# Side-chain swaps in a nanobody against BolA

The target is the bacterial DNA-binding transcriptional regulator BolA.

Target sequence: MTTTTTRKDSIQSKLLHALAPVHLDVENESRMHSVPVGSETHFKVLVVSEAFRGLSPVERHRRVNEILREEFRAGLHALTIRAMTPDEWERQGGAGFQSPACLGGSKADPGAKSG

Starting nanobody, numbered sequentially along the chain: QVQLVESGGGLVQAGGSLRLSCTASGRTILIRDIAWFRQAPGKERDRVSAIFWYSARTWYHDSVKGRFTISRDNAKNTVYLQMNSLKPEDTAVYYCAAEYYSSSRYGGEYKYWGQGTQVTVSS

Predicted complex (target, then binder):
């Protein structure tokens, strides 16, 4: 069944499949610019993935841009990217990636698996 | 938007094994993780194990670590809980639940639940 989706949905799907993130936030920022109502031309993404380990900031941006190549061809005009590893995310106060349920601030169970 | 169906429960002797299945259908693309919860009569529902949908990273409660293994079969949209060395205190209704990605940097919002499957461990 073909999907008829918004650009937000397409960006989400492509990033989820390509990067298997532990955190993903995709925001349409088009209305903060002088564009028609309902535009899907300006997006901000925060993507947290182990796939960024060992990549420089430039390489991470290139990786995200390549994943979203077809979105740029179809009308995506501007993309603000925050791409980090889970470790970097945790150092900035983000919830850790070791347990899905441990994402609400200080969690009592990081030692559930000793280690 | 996502439906979850559990199967595989039953009666087993202490020391035995069971494998639970949780099959997801509908809008599975936004699933962040699947978790297994259990609830014994008169007790609160507790999370037993969880697995990230895309990365397959796992988590286990201390009470089941080393005995239970959670896994995912991508082709079948199915998550399994292999339960070994079962004890009478593992007796409960087991539920699978799904959490979607959200804008919150915190998780723990399991909005979609299966019907539950009974696991009974006799001594």
């Amino acid at each position: 069944m073909t999907t008829t989706t918004t650009r937000k949905d397409s960006i989400q799907s492509k990033l989820l499949h390509a990067l298997a993130p532990v955190h993903l936030d995709v925001e349409n920022e088009s209305r903060m610019h002088s564009v028609p109502v309902g535009s899907e031309t300006h997006f901000k993404v925060l993507v947290v993935s182990e796939a960024f380990r060992g990549l420089s900031p430039v390489e991470r941006h290139r990786r995200v841009n390549e994943i979203l190549r077809e979105e740029f061809r179809a009308g995506l005009h501007a993309l603000t990217i925050r791409a980090m590893t889970p470790d970097e995310w945790e150092r900035q106060g983000g919830a850790g990636f070791q347990s899905p349920a441990c994402l609400g601030g200080s969690k009592a169970d990081p030692g559930a698996k000793s280690g | 938007q996502v439906q979850l169906v559990e199967s595989g429960g039953g009666l087993v002797q202490a020391g035995g094994s069971l494998r639970l299945s949780c099959t997801a259908s509908g809008r599975t693309i936004l699933i962040r993780d699947i978790a297994w919860f259990r609830q014994a009569p008169g007790k609160e529902r507790d999370r037993v194990s969880a697995i990230f949908w895309y990365s397959a990273r796992t988590w286990y409660h201390d009470s089941v670590k080393g005995r239970f293994t959670i896994s995912r079969d991508n082709a079948k949209n199915t998550v399994y809980l292999q339960m070994n060395s079962l004890k009478p205190e593992d007796t409960a209704v087991y539920y699978c639940a799904a959490e979607y990605y959200s804008s919150s940097r915190y998780g723990g919002e399991y909005k979609y639940w299966g019907q539950g499957t009974q696991v009974t461990v006799s001594s």

All structures, and all verdicts of stronger, weaker or unchanged binding, are computed rather than measured.

## 1. Ser104Thr

Ser104, in the nanobody's CDR3, only grazes BolA's His23. Swapping it for threonine is expected to hurt, so the starting design remains the incumbent. Thr104 finds no lasting partner, and the nanobody shifts: its Tyr101 gains BolA's Val22 as Phe52 loses it, and its Tyr106 leaves BolA's Leu103. The branched side chain may alter the loop's shape.

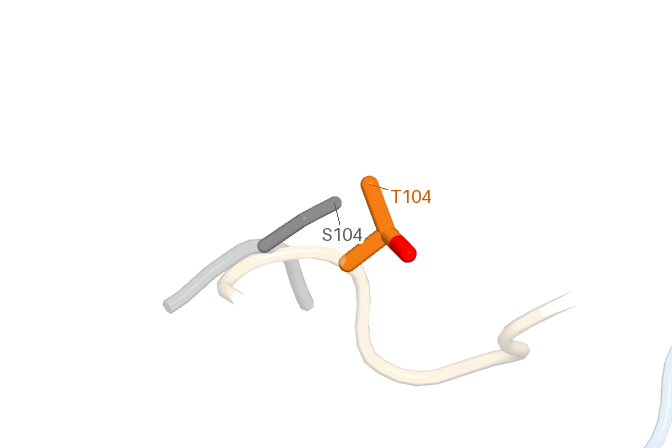
Ser104Thr, with the old binder overlaid on the new pose, the old side chain gray and the new orange; target residues, blue elsewhere, are too distant to draw. Dashes in these pictures mark polar contacts in a single prediction; the text follows the consensus of the predictions, so the two can differ.

## 2. Arg105Val

CDR3's Arg105 lies against BolA's Trp89, and valine here is expected to hurt. Val105 merely brushes BolA's Ala95. In the altered pose, the nanobody's Arg57 gains a salt bridge to BolA's Glu90, but packing on target residues His17 and Leu103 disappears. Valine is probably too short to reach the indole.

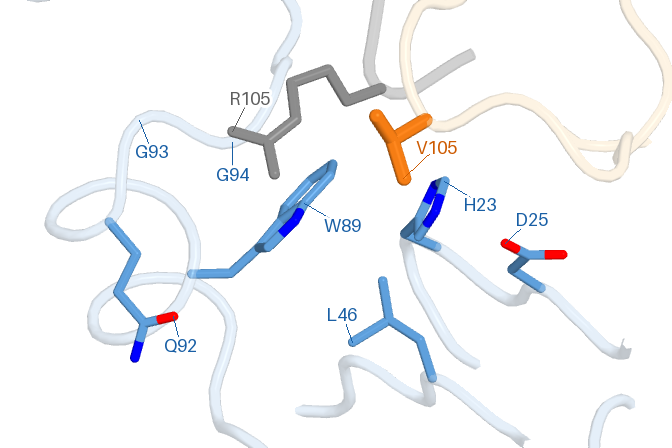
Arg105Val among BolA residues including His23, Trp89 and Gln92.

## 3. Glu99Asn

Glu99 of CDR3 has no consistent contact with BolA. The swap is expected to help, and this design becomes the incumbent. Asn99 has no regular partner either, and the nanobody moves, loosening its Tyr106 from BolA's Leu103. The contacts do not explain the gain.

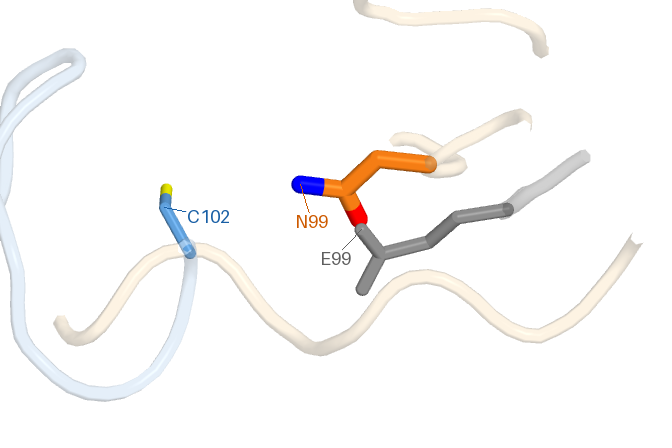
Glu99Asn, shown with BolA's Cys102.

## 4. Arg32Glu and Tyr106His

In the incumbent, CDR1's Arg32 skims BolA's Val22, Ala95 and Gly96, while CDR3's Tyr106 skims its Ala95, Ser99 and Cys102. Together the swaps are expected to hurt badly. The nanobody can no longer be placed reliably. Charge reversal is a plausible cause, but its effect cannot be separated from the histidine's.

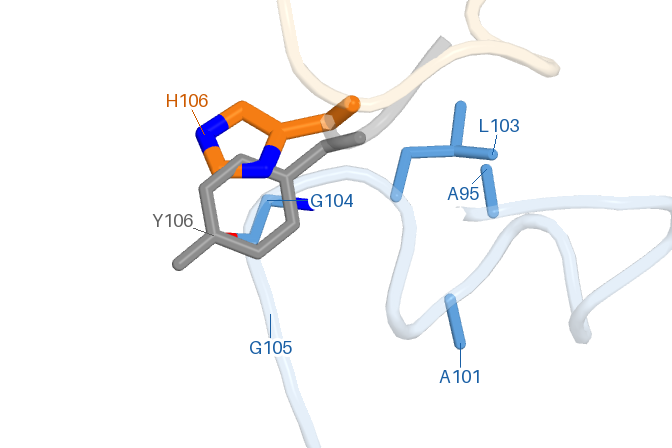
Tyr106His near BolA residues including Ala95, Ala101 and Leu103.

## 5. Trp59Tyr and Tyr101Asn

CDR2's Trp59 rests on BolA's Gln98. CDR3's Tyr101 nestles against target residues Leu16, Pro21, His23 and Leu24, and hydrogen-bonds to the Pro21 backbone. This pair is expected to hurt severely, and no trustworthy pose emerges. Asparagine probably cannot replace the ring's broad packing, though shrinking Trp59 may also contribute.

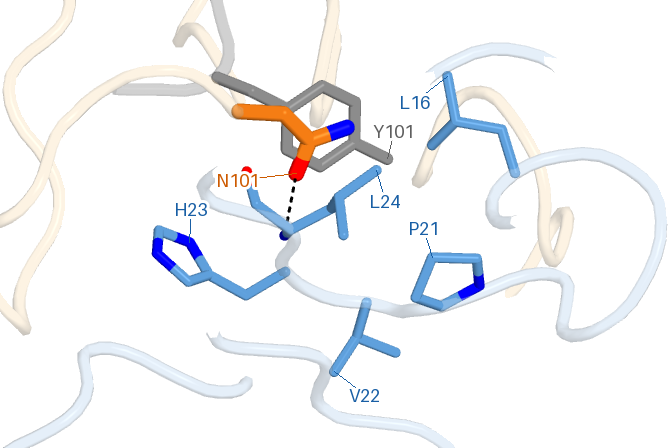
Tyr101Asn with BolA's Leu16 and Pro21 through Leu24.

## 6. Tyr101Thr and Tyr110Glu

The nanobody's Tyr101, seated by BolA's Leu16 and Pro21, now changes alongside CDR3's Tyr110, which lightly touches BolA's Gly104. The combination is expected to hurt greatly, and leaves the binding mode uncertain. Both designs lacking Tyr101 fare alike, suggesting that its ring matters, although neither isolates it.

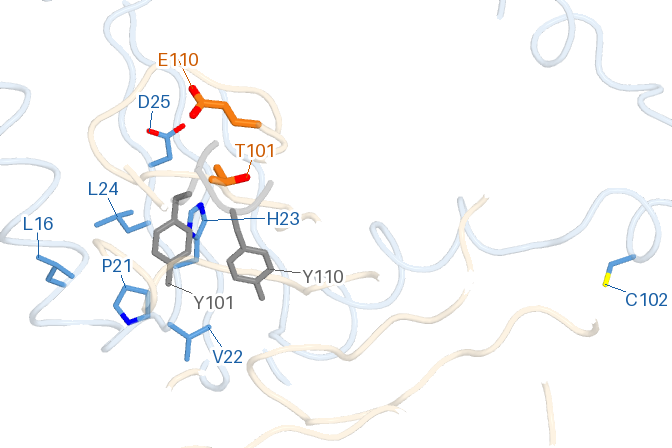
Tyr101Thr and Tyr110Glu with BolA's Leu16, Pro21 through Asp25, and Cys102.

## 7. Ala50Asn and Ser102Tyr

CDR2's Ala50 has no stable target partner, and CDR3's Ser102 just reaches BolA's His23 and Leu24. Enlarging both is expected to hurt a great deal. There is no dependable pose to inspect, but one or both sites may lack room for a bigger side chain.

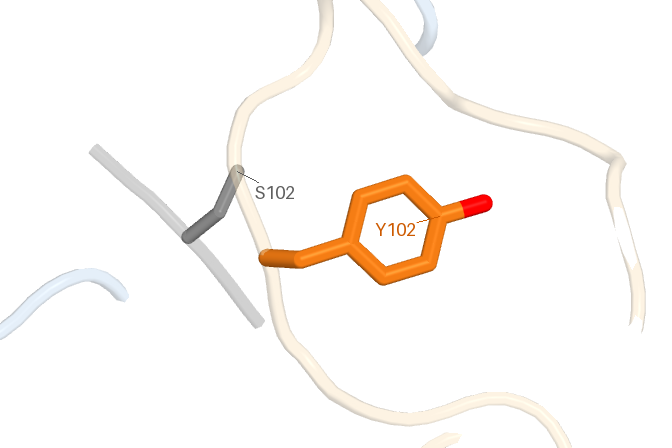
Ser102Tyr, with no BolA residue near enough to draw.

## 8. Ser103Gly and Tyr110Trp

Both CDR3 residues make glancing contacts, Ser103 with BolA's His23 and Asp25, and Tyr110 with its Gly104. The swaps are expected to hurt. The nanobody moves, Gly103 keeps the same faint contacts, and Trp110 brushes BolA's Leu103. The larger ring buys no real packing, and glycine may loosen the loop.

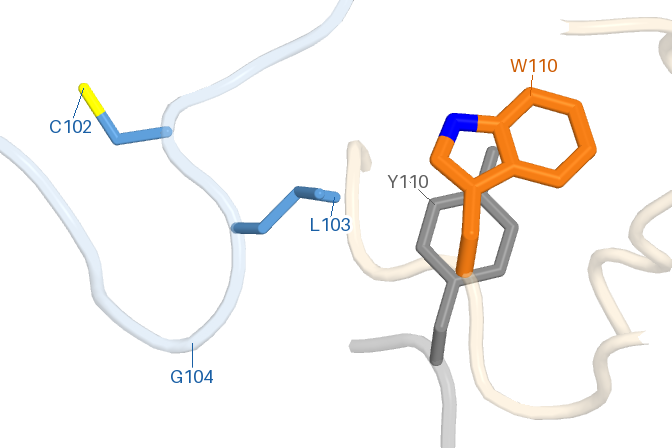
Tyr110Trp beside BolA's Cys102, Leu103 and Gly104.

## 9. Ser102Asp and Tyr106Ala

The nanobody's Ser102 borders BolA's strand at His23 and Leu24, and its Tyr106 grazes the target loop at Ala95, Ser99 and Cys102. Replacing them is expected to hurt. The pose changes and neither new residue holds a contact, so even these light touches may be useful.

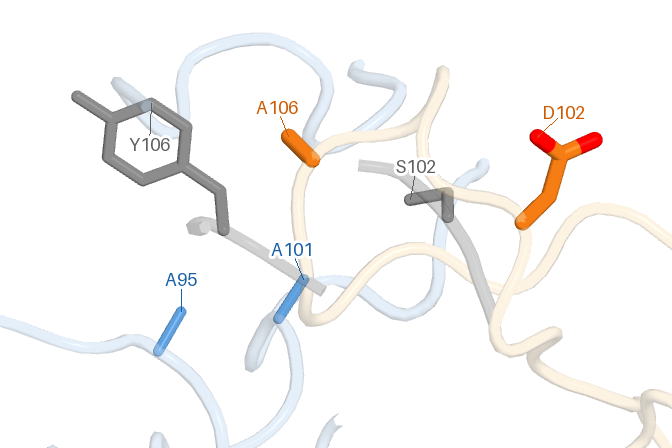
Tyr106Ala and Ser102Asp with BolA's Ala95 and Ala101.

## 10. Ile29Thr

CDR1's Ile29 packs against Ser13 on a BolA helix. Threonine is expected to leave binding about the same, and the incumbent stays. Thr29 makes only slight contact with BolA's Leu16, which suggests that isoleucine's packing contributes little.

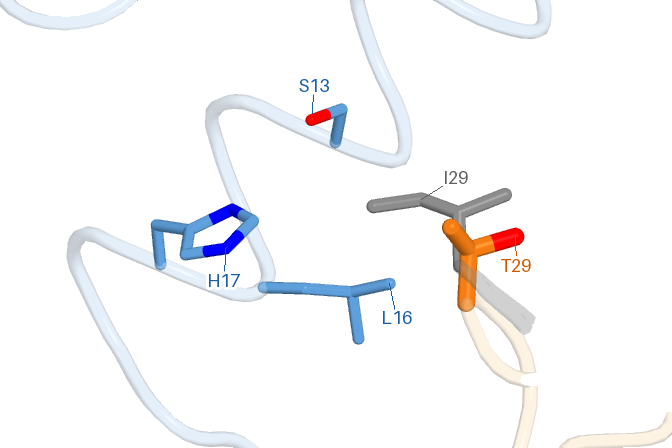
Ile29Thr with BolA's Ser13, Leu16 and His17.

## 11. Arg32Lys and Tyr106Phe

These conservative swaps alter two nanobody residues that lightly touch BolA around Ala95. They are expected to hurt substantially. Neither replacement keeps a target contact, and the displaced nanobody loses Tyr54's packing on BolA's His17. The guanidinium, the hydroxyl or both may help position the binding loops.

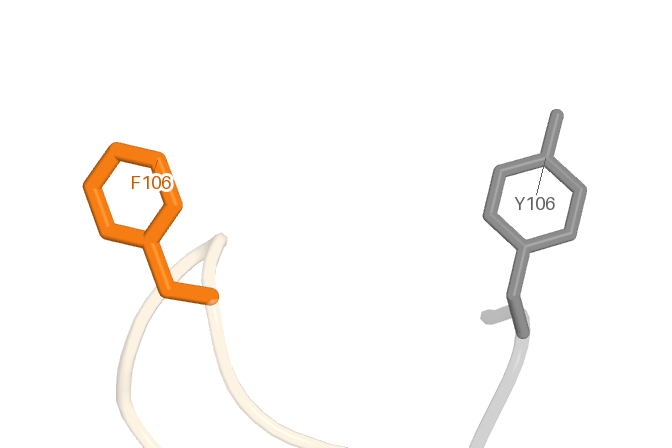
Tyr106Phe, with the old binder overlaid on the new pose and no BolA residue within drawing range.

## 12. Ser55Leu and Tyr110Arg

CDR2's Ser55 brushes BolA's Ala20, as CDR3's Tyr110 does its Gly104. These swaps are expected to hurt heavily. No convincing pose is found, so added bulk in CDR2 and added charge in CDR3 both remain suspects.

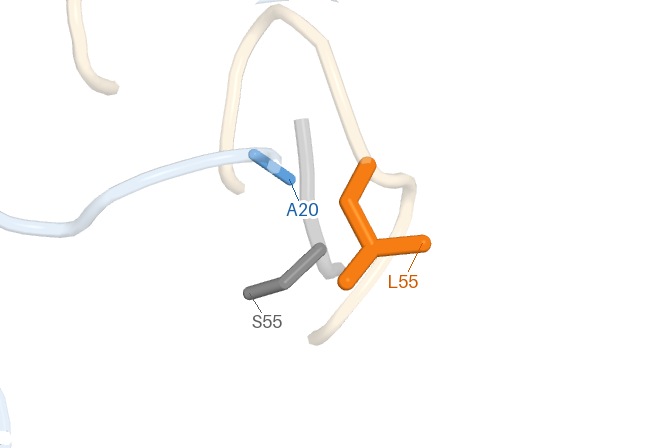
Ser55Leu next to BolA's Ala20.

## 13. Phe52Gly and Arg57Leu

Both CDR2 residues lean on BolA's Phe97, and Phe52 also meets its Val22. The pair is expected to help, and joins Glu99Asn in the new incumbent. Gly52 scarcely reaches the target's Phe97, but Leu57 packs against it and, as the nanobody resettles, so does Arg32. Removing a ring may let Phe97 sit better, while leucine offers it a nonpolar surface; neither swap can be credited alone.

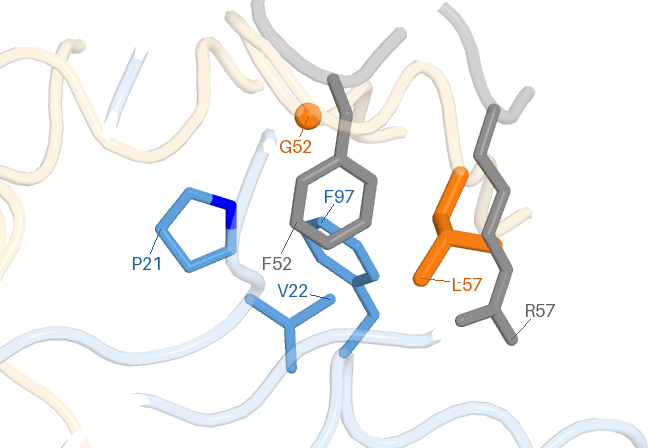
Arg57Leu and Phe52Gly with BolA's Pro21, Val22 and Phe97.

## 14. Leu57Ala and Ser103Tyr

The nanobody's Leu57 sits on BolA's Phe97, while its Ser103 grazes BolA's His23 and Asp25. Changing both is expected to hurt sharply.

Yet the shifted interface looks rich. Tyr103 packs against and hydrogen-bonds with BolA's Asp25 and Lys44, the Asp25 bond involving backbone. The nanobody's Ala57 and Ala50 meet BolA's Phe97, its Thr58 gains a backbone hydrogen bond to BolA's Gln98, and its Trp59 reaches BolA's Pro100. These contacts do not account for the result.

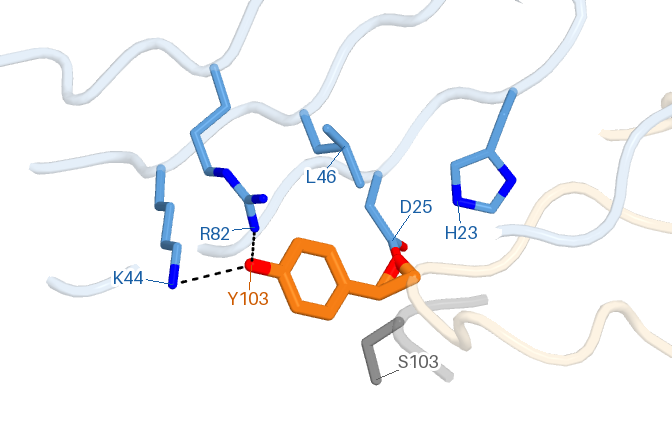
Ser103Tyr among BolA residues including His23, Asp25 and Lys44.

## 15. Arg32Lys and Leu57Gln

The incumbent's Arg32 hydrogen-bonds to the backbone of BolA's Val22 and, like Leu57, packs against the target's Phe97. These swaps are expected to hurt. In the new pose, the nanobody's Gln57 and Ala50 contact Phe97, but Lys32 only skims Val22. Lysine probably cannot match the flat guanidinium's combination of packing and hydrogen bonding, though glutamine's polarity may also cost something.

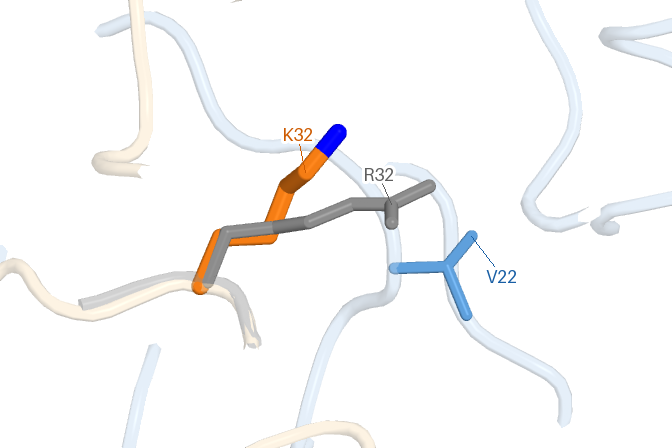
Arg32Lys near BolA's Val22, with the old binder overlaid on the new pose.

## 16. Ser102Lys and Arg105Val

In CDR3, Ser102 lightly touches BolA's His23 and Leu24, while Arg105 lies on BolA's Trp89 and bonds backbone to backbone with its Ala95. The changes are expected to hurt considerably. Lys102 ends up near BolA's Lys8, Val105 has no lasting contact, and the shift pulls the nanobody's Arg32 off BolA's Val22 and Phe97. Charge repulsion and lost anchoring could both contribute.

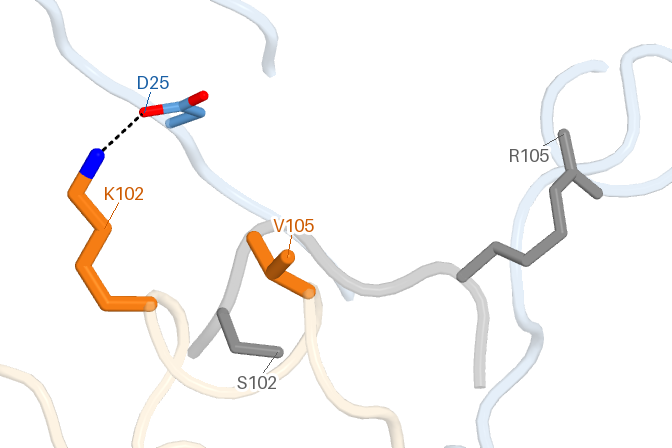
Arg105Val and Ser102Lys with BolA's Asp25, the old binder overlaid on the new pose.

## 17. Ser55Leu

The nanobody's Ser55 now sits at the edge of BolA's Ala20, Val22 and Phe97. Leucine, introduced alone this time, is expected to hurt badly. It packs against Phe97, but the nanobody moves and its Trp59 loses BolA's Gln98. The extra bulk likely pushes CDR2 out of place, which would also fit design 12.

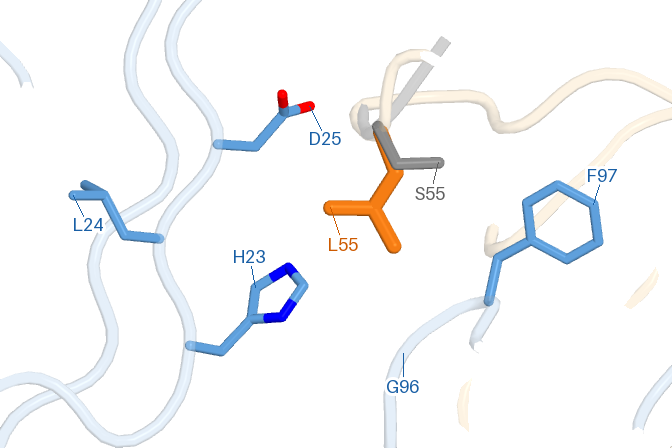
Ser55Leu with BolA's His23 through Asp25, Gly96 and Phe97.

## 18. Ile29Leu and Glu109Gln

CDR1's Ile29 rests on BolA's Ser13, and CDR3's Glu109 has no regular target partner. The swaps are expected to help, and both are kept. With the pose adjusted, Leu29 spans BolA's Ser13 and Leu16, and Gln109 brushes its Ala101. Leucine may fit the helix better, though removing a negative charge could matter too.

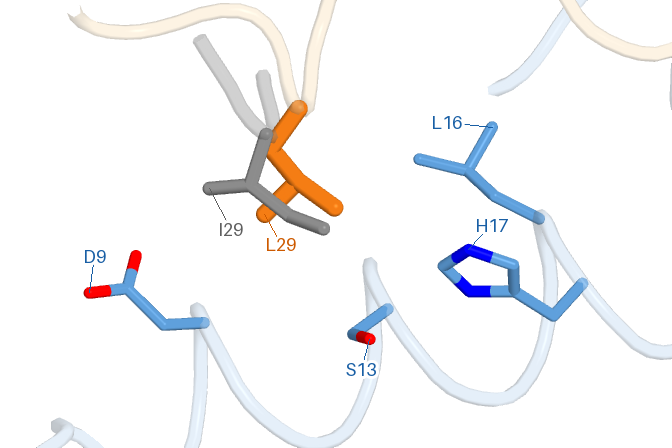
Ile29Leu with BolA's Asp9, Ser13, Leu16 and His17.

## The final design and what BolA wants

Design 18 is the best overall, carrying Ile29Leu, Phe52Gly, Arg57Leu, Glu99Asn and Glu109Gln. It is predicted to bind far better than the start, with a confidently modelled interface.

Final sequence: QVQLVESGGGLVQAGGSLRLSCTASGRTLLIRDIAWFRQAPGKERDRVSAIGWYSALTWYHDSVKGRFTISRDNAKNTVYLQMNSLKPEDTAVYYCAANYYSSSRYGGQYKYWGQGTQVTVSS

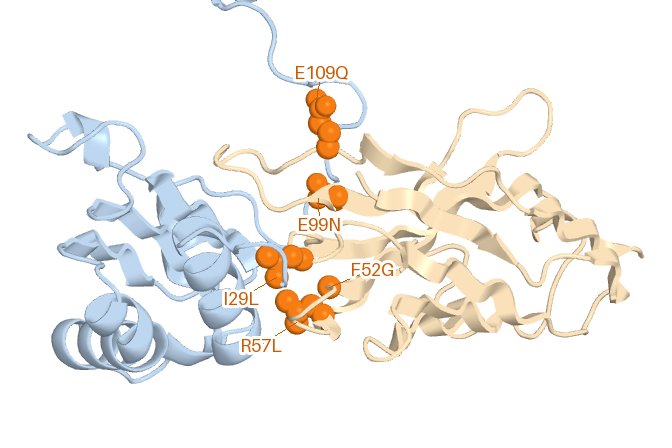
The final complex, with BolA pale blue, the nanobody pale orange and side chains that differ from the start as orange spheres.

Along BolA's stretch from Gln12 to Leu24, the predictions favor nonpolar and aromatic packing. The nanobody's Leu29 and Leu30 line the helix, and its Tyr54 covers target residues Leu16, His17 and Ala20. Its Tyr101 bridges helix and strand while hydrogen-bonding to the backbone of BolA's Pro21.

Around BolA's Phe97, they favor leucine at nanobody position 57 paired with glycine at 52, and a small serine at 55. The nanobody's Asp33 also meets that ring, and its Trp59 rests on the neighbouring Gln98. Two nanobody arginines appear worth keeping: Arg32 links BolA's Phe97 to its Val22 backbone, and Arg105 lies on BolA's Trp89 while bonding to the backbone at Gln92 and Ala95. Neutral amides are favored over glutamate at nanobody position 99 and, together with Leu29, at 109.

The predictions argue against leucine at nanobody position 55, threonine at 104 and valine at 105. On the weaker evidence of paired swaps, they also discourage replacing Arg32, Tyr101, Ser102, Ser103, Tyr106 or Tyr110, even where the swap looks conservative or adds contacts.